Reading an antibody interface on a bacterial excisionase

The antibody Fv in this post covers a helix near the C-terminus of a bacterial excisionase, the tail that follows it, and parts of the neighboring strands and loops.

Target sequence: MESTKRGPAKYLPGTNIQALERNIWAKGIEIATPRGKNTKWKIQDLGEIIGASEGKETKYMRVECSQGVIHGHPISKAEFTKLMKRVL

Starting antibody: VH: QVQLVQSGAEVKKPGASVKVSCKGSGYNFKKYWIHWVRQAPGQRLEWIGEIFPKFRLTYYNQKFKGRVTLTVDISASTAYMELSSLRSEDTAVYYCARLLDGGDPDEEDVVWGQGTLVTVSS VL: DVVMTQSPLSLPVTPGEPASISCRSSQSLLDSLGNNGLNWYLQKPGQSPQLLIYGASNRASGVPDRFSGSGSGTDFTLKISRVEAEDVGVYYCMQYYLDPYTFGQGTKVEIK

The predicted pose of the binder on its target:
Amino acid sequence: MESTKRGPAKYLPGTNIQALERNIWAKGIEIATPRGKNTKWKIQDLGEIIGASEGKETKYMRVECSQGVIHGHPISKAEFTKLMKRVL
Amino acid sequence: QVQLVQSGAEVKKPGASVKVSCKGSGYNFKKYWIHWVRQAPGQRLEWIGEIFPKFRLTYYNQKFKGRVTLTVDISASTAYMELSSLRSEDTAVYYCARLLDGGDPDEEDVVWGQGTLVTVSS
Amino acid sequence: DVVMTQSPLSLPVTPGEPASISCRSSQSLLDSLGNNGLNWYLQKPGQSPQLLIYGASNRASGVPDRFSGSGSGTDFTLKISRVEAEDVGVYYCMQYYLDPYTFGQGTKVEIK
């Protein structure tokens, strides 16, 4: 999962992305969304490497729900730390 | 005003443990990361780890794995750092801090405790 | 660990003269939102560190205009346009983008 490129988030091959998204939506930490958005955001430390964000392996994810559709993103530890400051 | 006030200086022998306290005031203690950083004499600052009090979520610098434990007492608005199996190299000033790590100073303050000198000597 | 390298390590200055301090990281500190996870601190003698610059280029509240930060990715610079006596101390860069957070060696600024 190591990458020398700075790029978008990626999951490990074979990852059940929908299962991760559903688990985070059910059990994740709800945070305040960015000003001006009508979406709900949840984040979680998954405890194991699930992909990469910004060229580095990560165990962290953010899941967004907008209009009944959820979509997850692996996020860096730095982003996770920052987002924890917005916990409700 | 936001403050972090630490416990007093400690003198310890090699092999002992030390527990430094950090009392926060003037803010919602449980909703901000508390970091621990140390500085040995004449050396650079070294990050030890962090705790998010609301969830007791901790992350440690692997250099200290197995020797450091971060805890909180939310009702007392106090964070603790315990370092075990002390060596002479652990002689340092230990700080607790709210670091600005991705935040905005207009929305949160950067605050450092006054520091706690821990001296490890025979 | 991300290695943070400062230059110079010692910087004697005459009051009123400019000063420039370089900080280089062994890995990029630029996140997907275009922010750099880099802060500058000043530790005056006998004191706790104080924040000067956050996010590579943003001056913290109460910090005089003579301090400015620039750079992105791996190369960062702190400048003091006119050094004053109160600016003496050790300047550190710190990265908070990747664990563990790491600091530069420090640059000791002193009046000559």

Every structure and outcome here is computed, and none comes from a binding experiment. Numbering is sequential along each chain, and antibody residues are marked heavy-chain or light-chain. Each design is built on the best one so far, called the reference, and compared with it.

The first design makes the light-chain replacements L33D and L98E. The former leucine, in CDR-L1, grazes target K82, and the latter, in CDR-L3, rests against target K56. The design is predicted to bind more tightly and becomes the reference. Its contacts do not explain why: the aspartate lies near the like-charged target E79, and the glutamate has no steady partner in this model. Added negative charge may suit this lysine-rich surface in a general way.

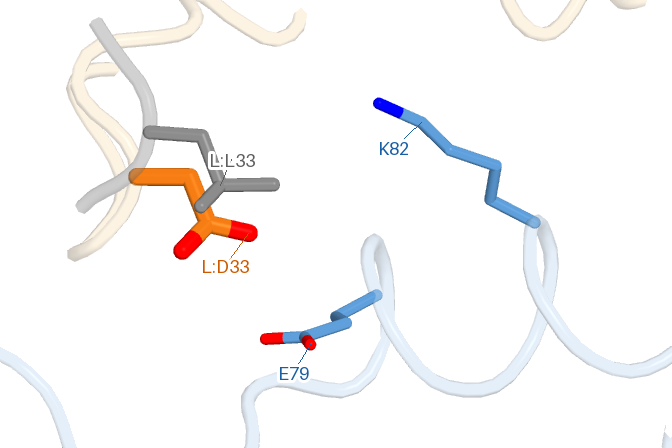
Light-chain L33D with target E79 and K82, showing the old side chain in gray, the new one in orange and target residues in blue. Each close-up shows one of several predicted models, with close polar atoms joined by dashes; only those that persist from model to model count as bonds in the text.

Next come heavy-chain K31V and D101E. The lysine lies against target V87 and hydrogen bonds to its backbone, while the aspartate only just reaches target K85. Predicted affinity is higher, and both replacements carry forward. The valine keeps the packing on target V87, and the glutamate contacts target T81 and forms a salt bridge with K85. Glutamate's extra reach is a plausible cause, although the two replacements are not tested apart.

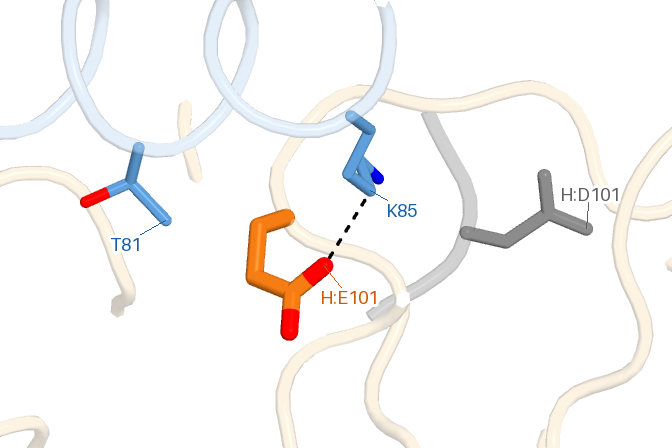
Heavy-chain D101E with target T81 and K85, the old binder laid onto the new pose.

Heavy-chain V31L and F55V alter two residues that touch target V87. The phenylalanine also covers target I29 and M84. This design is predicted to bind much more weakly, so the reference stays. Both new side chains make only glancing contact, and valine is probably too short to span the hydrophobic patch that the ring covers.

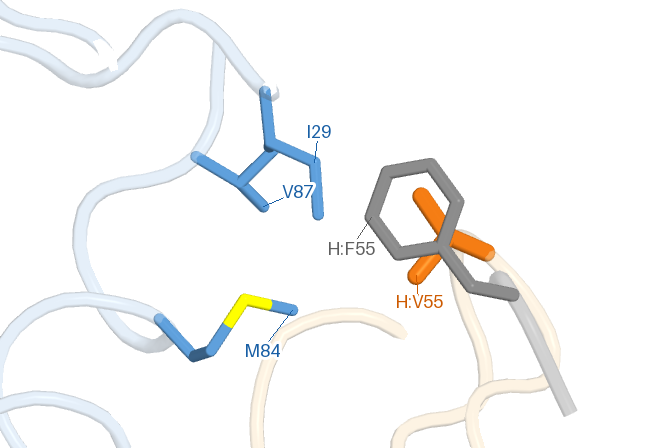
Heavy-chain F55V with target I29, M84 and V87.

Another design pairs heavy-chain K54F with E108M. The lysine hydrogen bonds to the backbone of target L88, and the glutamate forms a salt bridge with target K85. The calculation strongly disfavors the pair. It cannot place the antibody reliably, so the new contacts are unknown, but neither nonpolar side chain could reproduce the polar interaction it replaces.

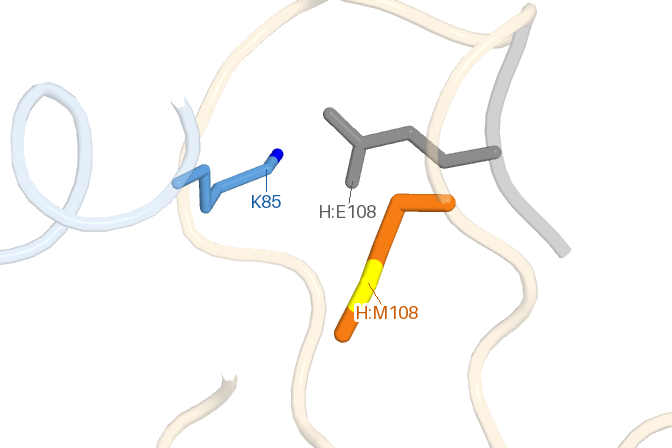
Heavy-chain E108M with target K85.

Heavy-chain W33L comes with light-chain D33R. The tryptophan lies across target T81, M84 and K85 and hydrogen bonds to the T81 backbone. The aspartate, still near target E79, has a salt bridge to target K82 in this reference. The design ranks far lower, with no trustworthy binding geometry. Leucine lacks the indole's breadth and hydrogen-bond donor, and arginine could repel the target lysine, so either may be responsible.

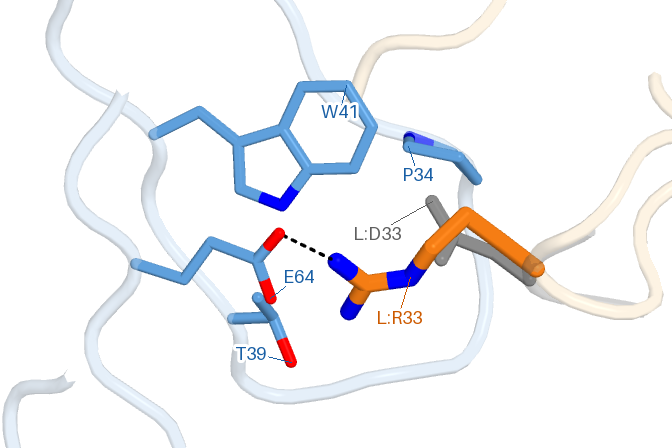
Light-chain D33R with target P34, T39, W41 and E64, the old binder laid onto the new pose.

Heavy-chain V31K and Y32D change neighbors in CDR-H1. The valine touches target V87, while the tyrosine has no lasting contact. Binding is predicted to be better, and this becomes the reference. The restored lysine still rests on target V87, and the aspartate forms a salt bridge with target K85, which heavy-chain E101 gives up. Heavy-chain L100 also gains contacts with target K82 and K85. The new charge pair is a likely contributor, though the result belongs to both replacements.

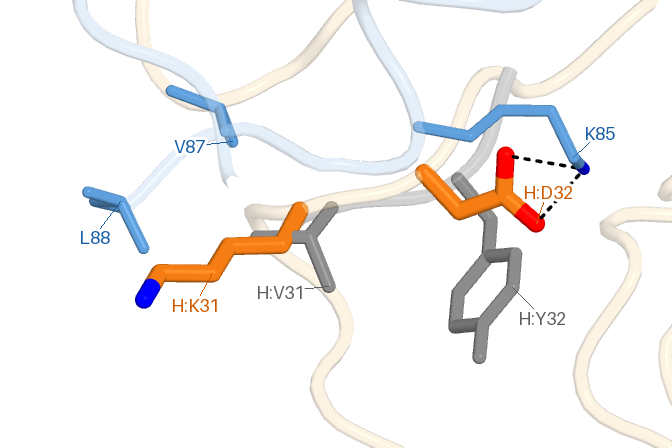
Heavy-chain V31K and Y32D with target K85, V87 and L88.

From there, heavy-chain K31L is combined with light-chain Y96V. The lysine sits against target V87 and the tyrosine against target K82. Predicted affinity is lower, and neither replacement is kept. The leucine only brushes target K85 and V87, and the valine skims target A78 without reaching K82. Looser packing at either site could account for the drop.

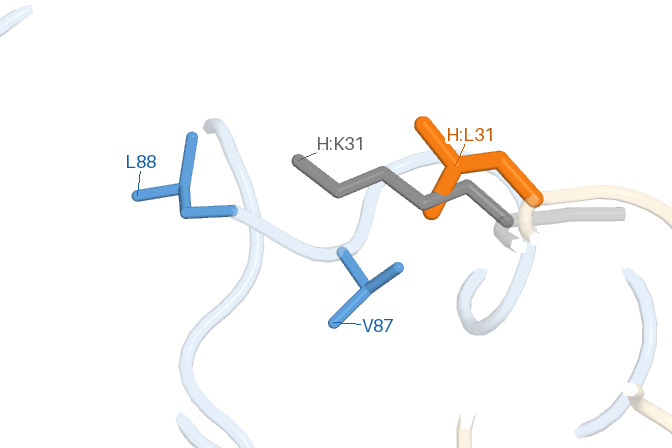
Heavy-chain K31L with target V87 and L88.

The next design carries heavy-chain Y59R and light-chain Q27G. The tyrosine hydrogen bonds to target D45 and nestles among target Y60, K77 and F80, while the glutamine hydrogen bonds to target K56. It is predicted to bind far worse. The arginine keeps some packing and bonds to target Y60, but it loses the D45 bond and brings positive charge close to K77. Glycine makes no steady contact. Both repulsion and lost hydrogen bonds may matter.

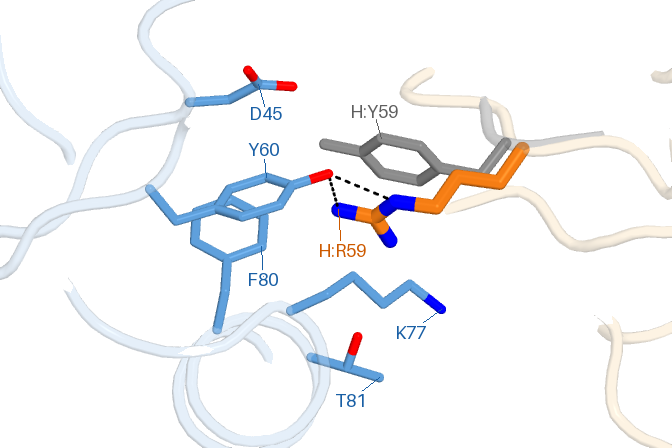
Heavy-chain Y59R with target D45, Y60, K77, F80 and T81.

Heavy-chain F55A and light-chain Y101P replace the ring over target I29, M84 and V87 and a tyrosine that lightly touches target T81. The design ranks far below the reference. The antibody shifts on the target, with the alanine scarcely reaching target M84 and the proline finding no stable partner. An uncovered hydrophobic patch is a likely cause, and proline may also distort CDR-L3.

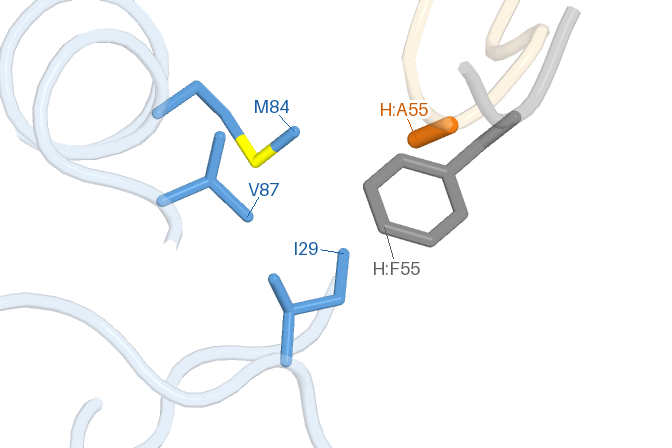
Heavy-chain F55A with target I29, M84 and V87.

Heavy-chain F52V and Y59R both fall in CDR-H2. The phenylalanine contacts target M84 and V87, and the tyrosine contacts target D45, Y60, K77 and F80. Predicted affinity is much lower, and the modelled complex is too uncertain to read. Removing both rings plausibly takes away much of the surface this loop presents to the helix.

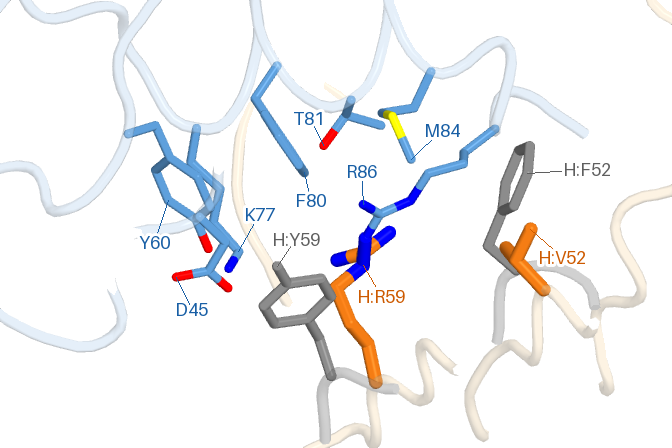
Heavy-chain F52V and Y59R with target residues including D45, Y60, K77, F80 and M84.

Heavy-chain D32Y and F55A replace the salt-bridge partner of target K85 and the phenylalanine on target I29, M84 and V87. This combination is strongly disfavored by the calculation. The tyrosine makes only faint contact with target K85, as does the alanine with M84. Every design that shrinks heavy-chain F55 falls sharply, which suggests the ring matters, although each carries a second replacement.

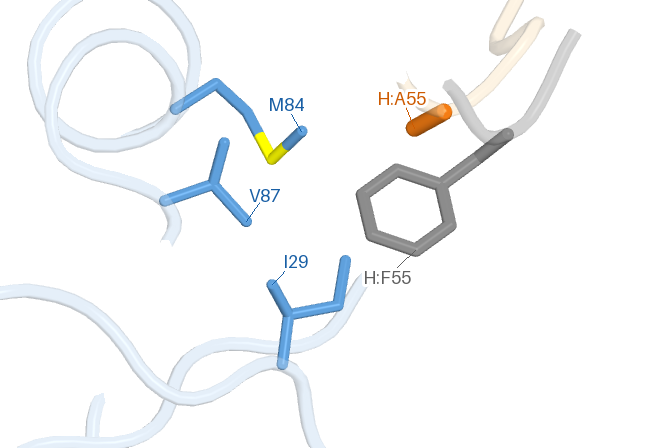
Heavy-chain F55A beside target I29, M84 and V87.

In CDR-H3, heavy-chain E101Q and G102D change residues at the interface's edge. Both graze target K85, and the glutamate also grazes K82. Predicted affinity is about the same, so the reference stands. The aspartate leans on target K85 and forms a salt bridge with R86, while the glutamine stays peripheral. Heavy-chain L100 and light-chain Y96 lose their packing on target K82, so gains and losses may cancel.

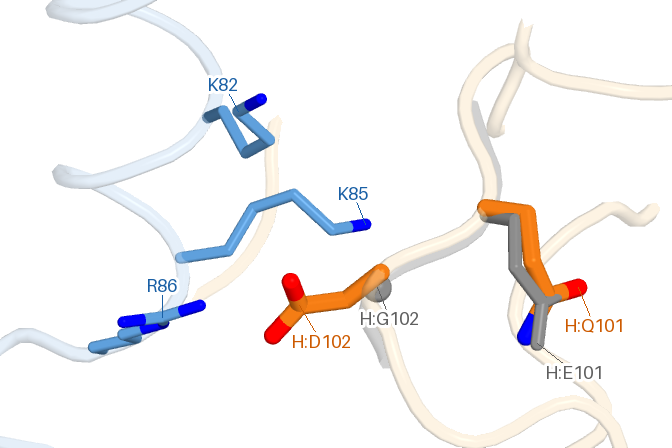
Heavy-chain E101Q and G102D with target K82, K85 and R86.

Heavy-chain Y59R is now paired with light-chain Y101W. The first tyrosine sits among target D45, Y60, K77 and F80, and the second just reaches target T81. The design is predicted to bind much more weakly. The arginine again lies near the like-charged target K77, and the tryptophan makes no persistent contact. With similar outcomes alongside three different partners, the arginine is the likeliest common cause.

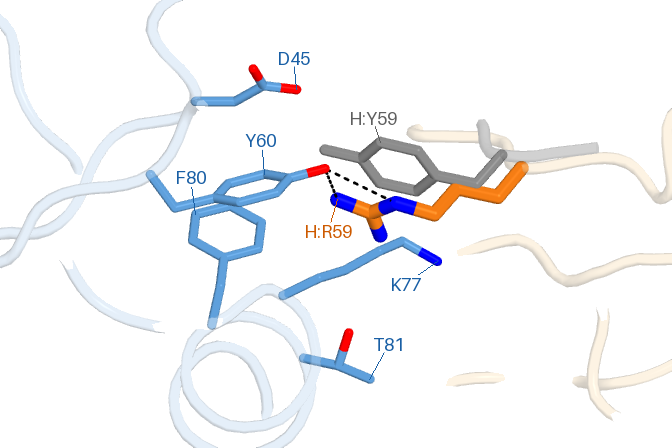
Heavy-chain Y59R among target D45, Y60, K77, F80 and T81.

Another design combines heavy-chain K31L with light-chain Y97W. The lysine rests on target V87, while the tyrosine loosely borders target S53, E54, K56 and A78. It ranks about level with the reference and is not kept. The tryptophan settles against target E54 and K56, and the leucine leaves V87. Either both replacements are nearly neutral or their effects offset each other.

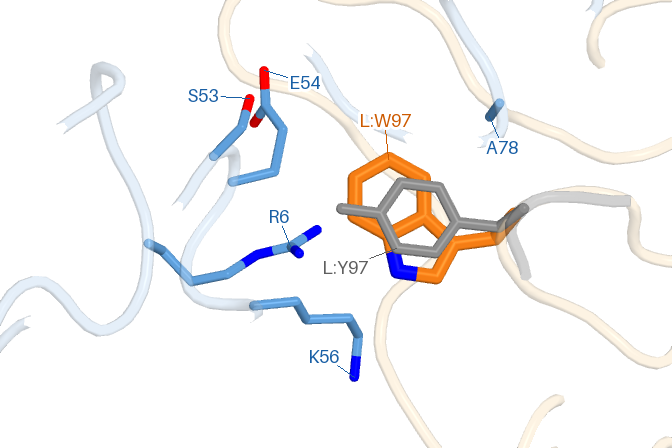
Light-chain Y97W with target R6, S53, E54, K56 and A78.

Heavy-chain D32W accompanies light-chain S28E. The aspartate pairs with target K85, whereas the serine has no steady contact. Binding is predicted to be far worse. Neither new side chain engages the target, making the lost salt bridge the simplest explanation. Net charge is unchanged, which suggests that where an acid sits matters.

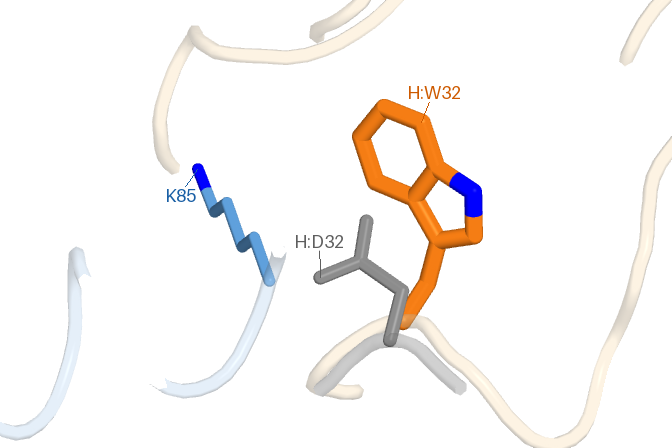
Heavy-chain D32W with target K85.

Heavy-chain F52Y and light-chain Y96Q replace a ring on target M84 and V87 and another on target K82. The design ranks lower. The new tyrosine keeps target M84 and hydrogen bonds to its backbone but loses V87, and the glutamate holds no contact. The added hydrogen bond apparently does not make up for the lost packing.

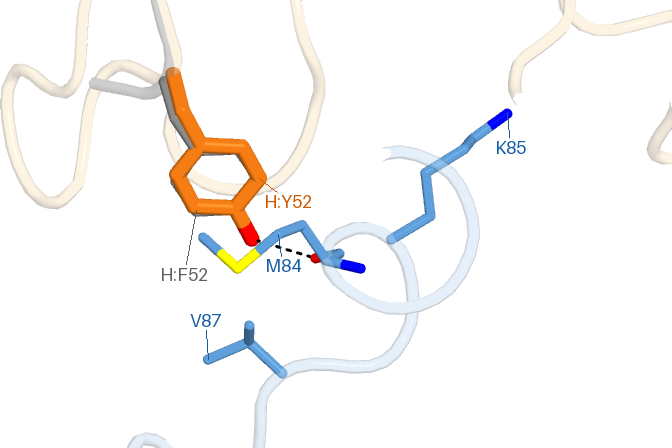
Heavy-chain F52Y with target M84, K85 and V87.

Heavy-chain L100I comes with light-chain Y101R. The leucine lies against target K82 and bonds to K85 through its own backbone, while the tyrosine brushes target T81. Predicted affinity is far lower, and no dependable pose emerges to explain it. Isoleucine's branching near the backbone could disturb CDR-H3, or arginine could be unwelcome beside the lysine-rich helix.

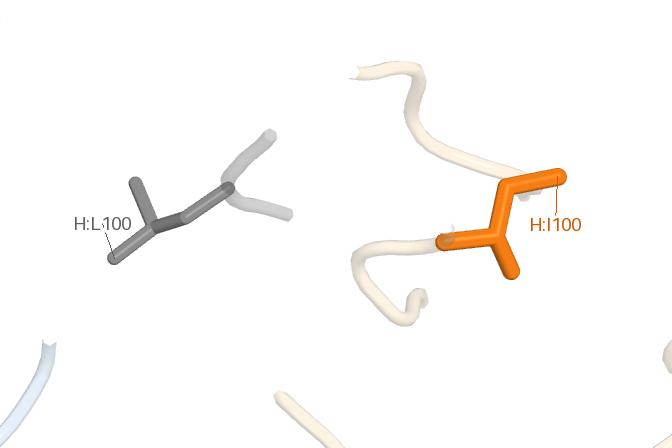
Heavy-chain L100I, with the old binder laid onto the new pose.

The best design overall is the sixth, which ranks far above the start. It carries light-chain L33D and L98E and heavy-chain Y32D and D101E, with heavy-chain position 31 back at lysine. In its confidently predicted interface, light-chain E98 does form a salt bridge with target K56.

Final antibody: VH: QVQLVQSGAEVKKPGASVKVSCKGSGYNFKKDWIHWVRQAPGQRLEWIGEIFPKFRLTYYNQKFKGRVTLTVDISASTAYMELSSLRSEDTAVYYCARLLEGGDPDEEDVVWGQGTLVTVSS VL: DVVMTQSPLSLPVTPGEPASISCRSSQSLLDSDGNNGLNWYLQKPGQSPQLLIYGASNRASGVPDRFSGSGSGTDFTLKISRVEAEDVGVYYCMQYYEDPYTFGQGTKVEIK

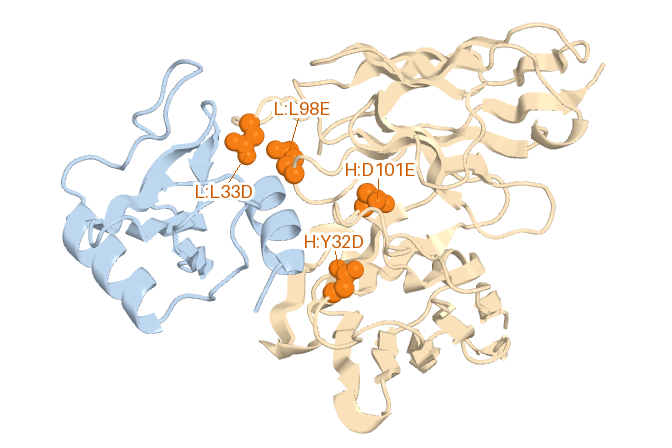
The final complex, with the target in pale blue, the binder in pale orange and side chains that differ from the start as orange spheres.

Against this target, the predictions favor an aromatic core bordered by well-placed acids. Heavy-chain W33 lies on the helix at target F80, T81 and M84. Heavy-chain F52 and F55 cover the hydrophobic patch around target M84 and V87, and heavy-chain Y59 combines packing with a hydrogen bond to target D45. Around them, heavy-chain D32 pairs with target K85, heavy-chain E50 and light-chain D99 with target K77, and light-chain E98 with target K56. Heavy-chain L100 and light-chain Y96 supply bulk against target K82, and heavy-chain K54 bonds to the backbone of the target's tail.

Because the replacements come in pairs, lessons about single positions remain inferences. Still, the predictions argue against shrinking the core rings, placing arginine near the target's lysines, or removing the acid at heavy-chain position 32. They leave more freedom at heavy-chain positions 31, 101 and 102 and light-chain position 97, where extra contacts do not necessarily raise predicted affinity.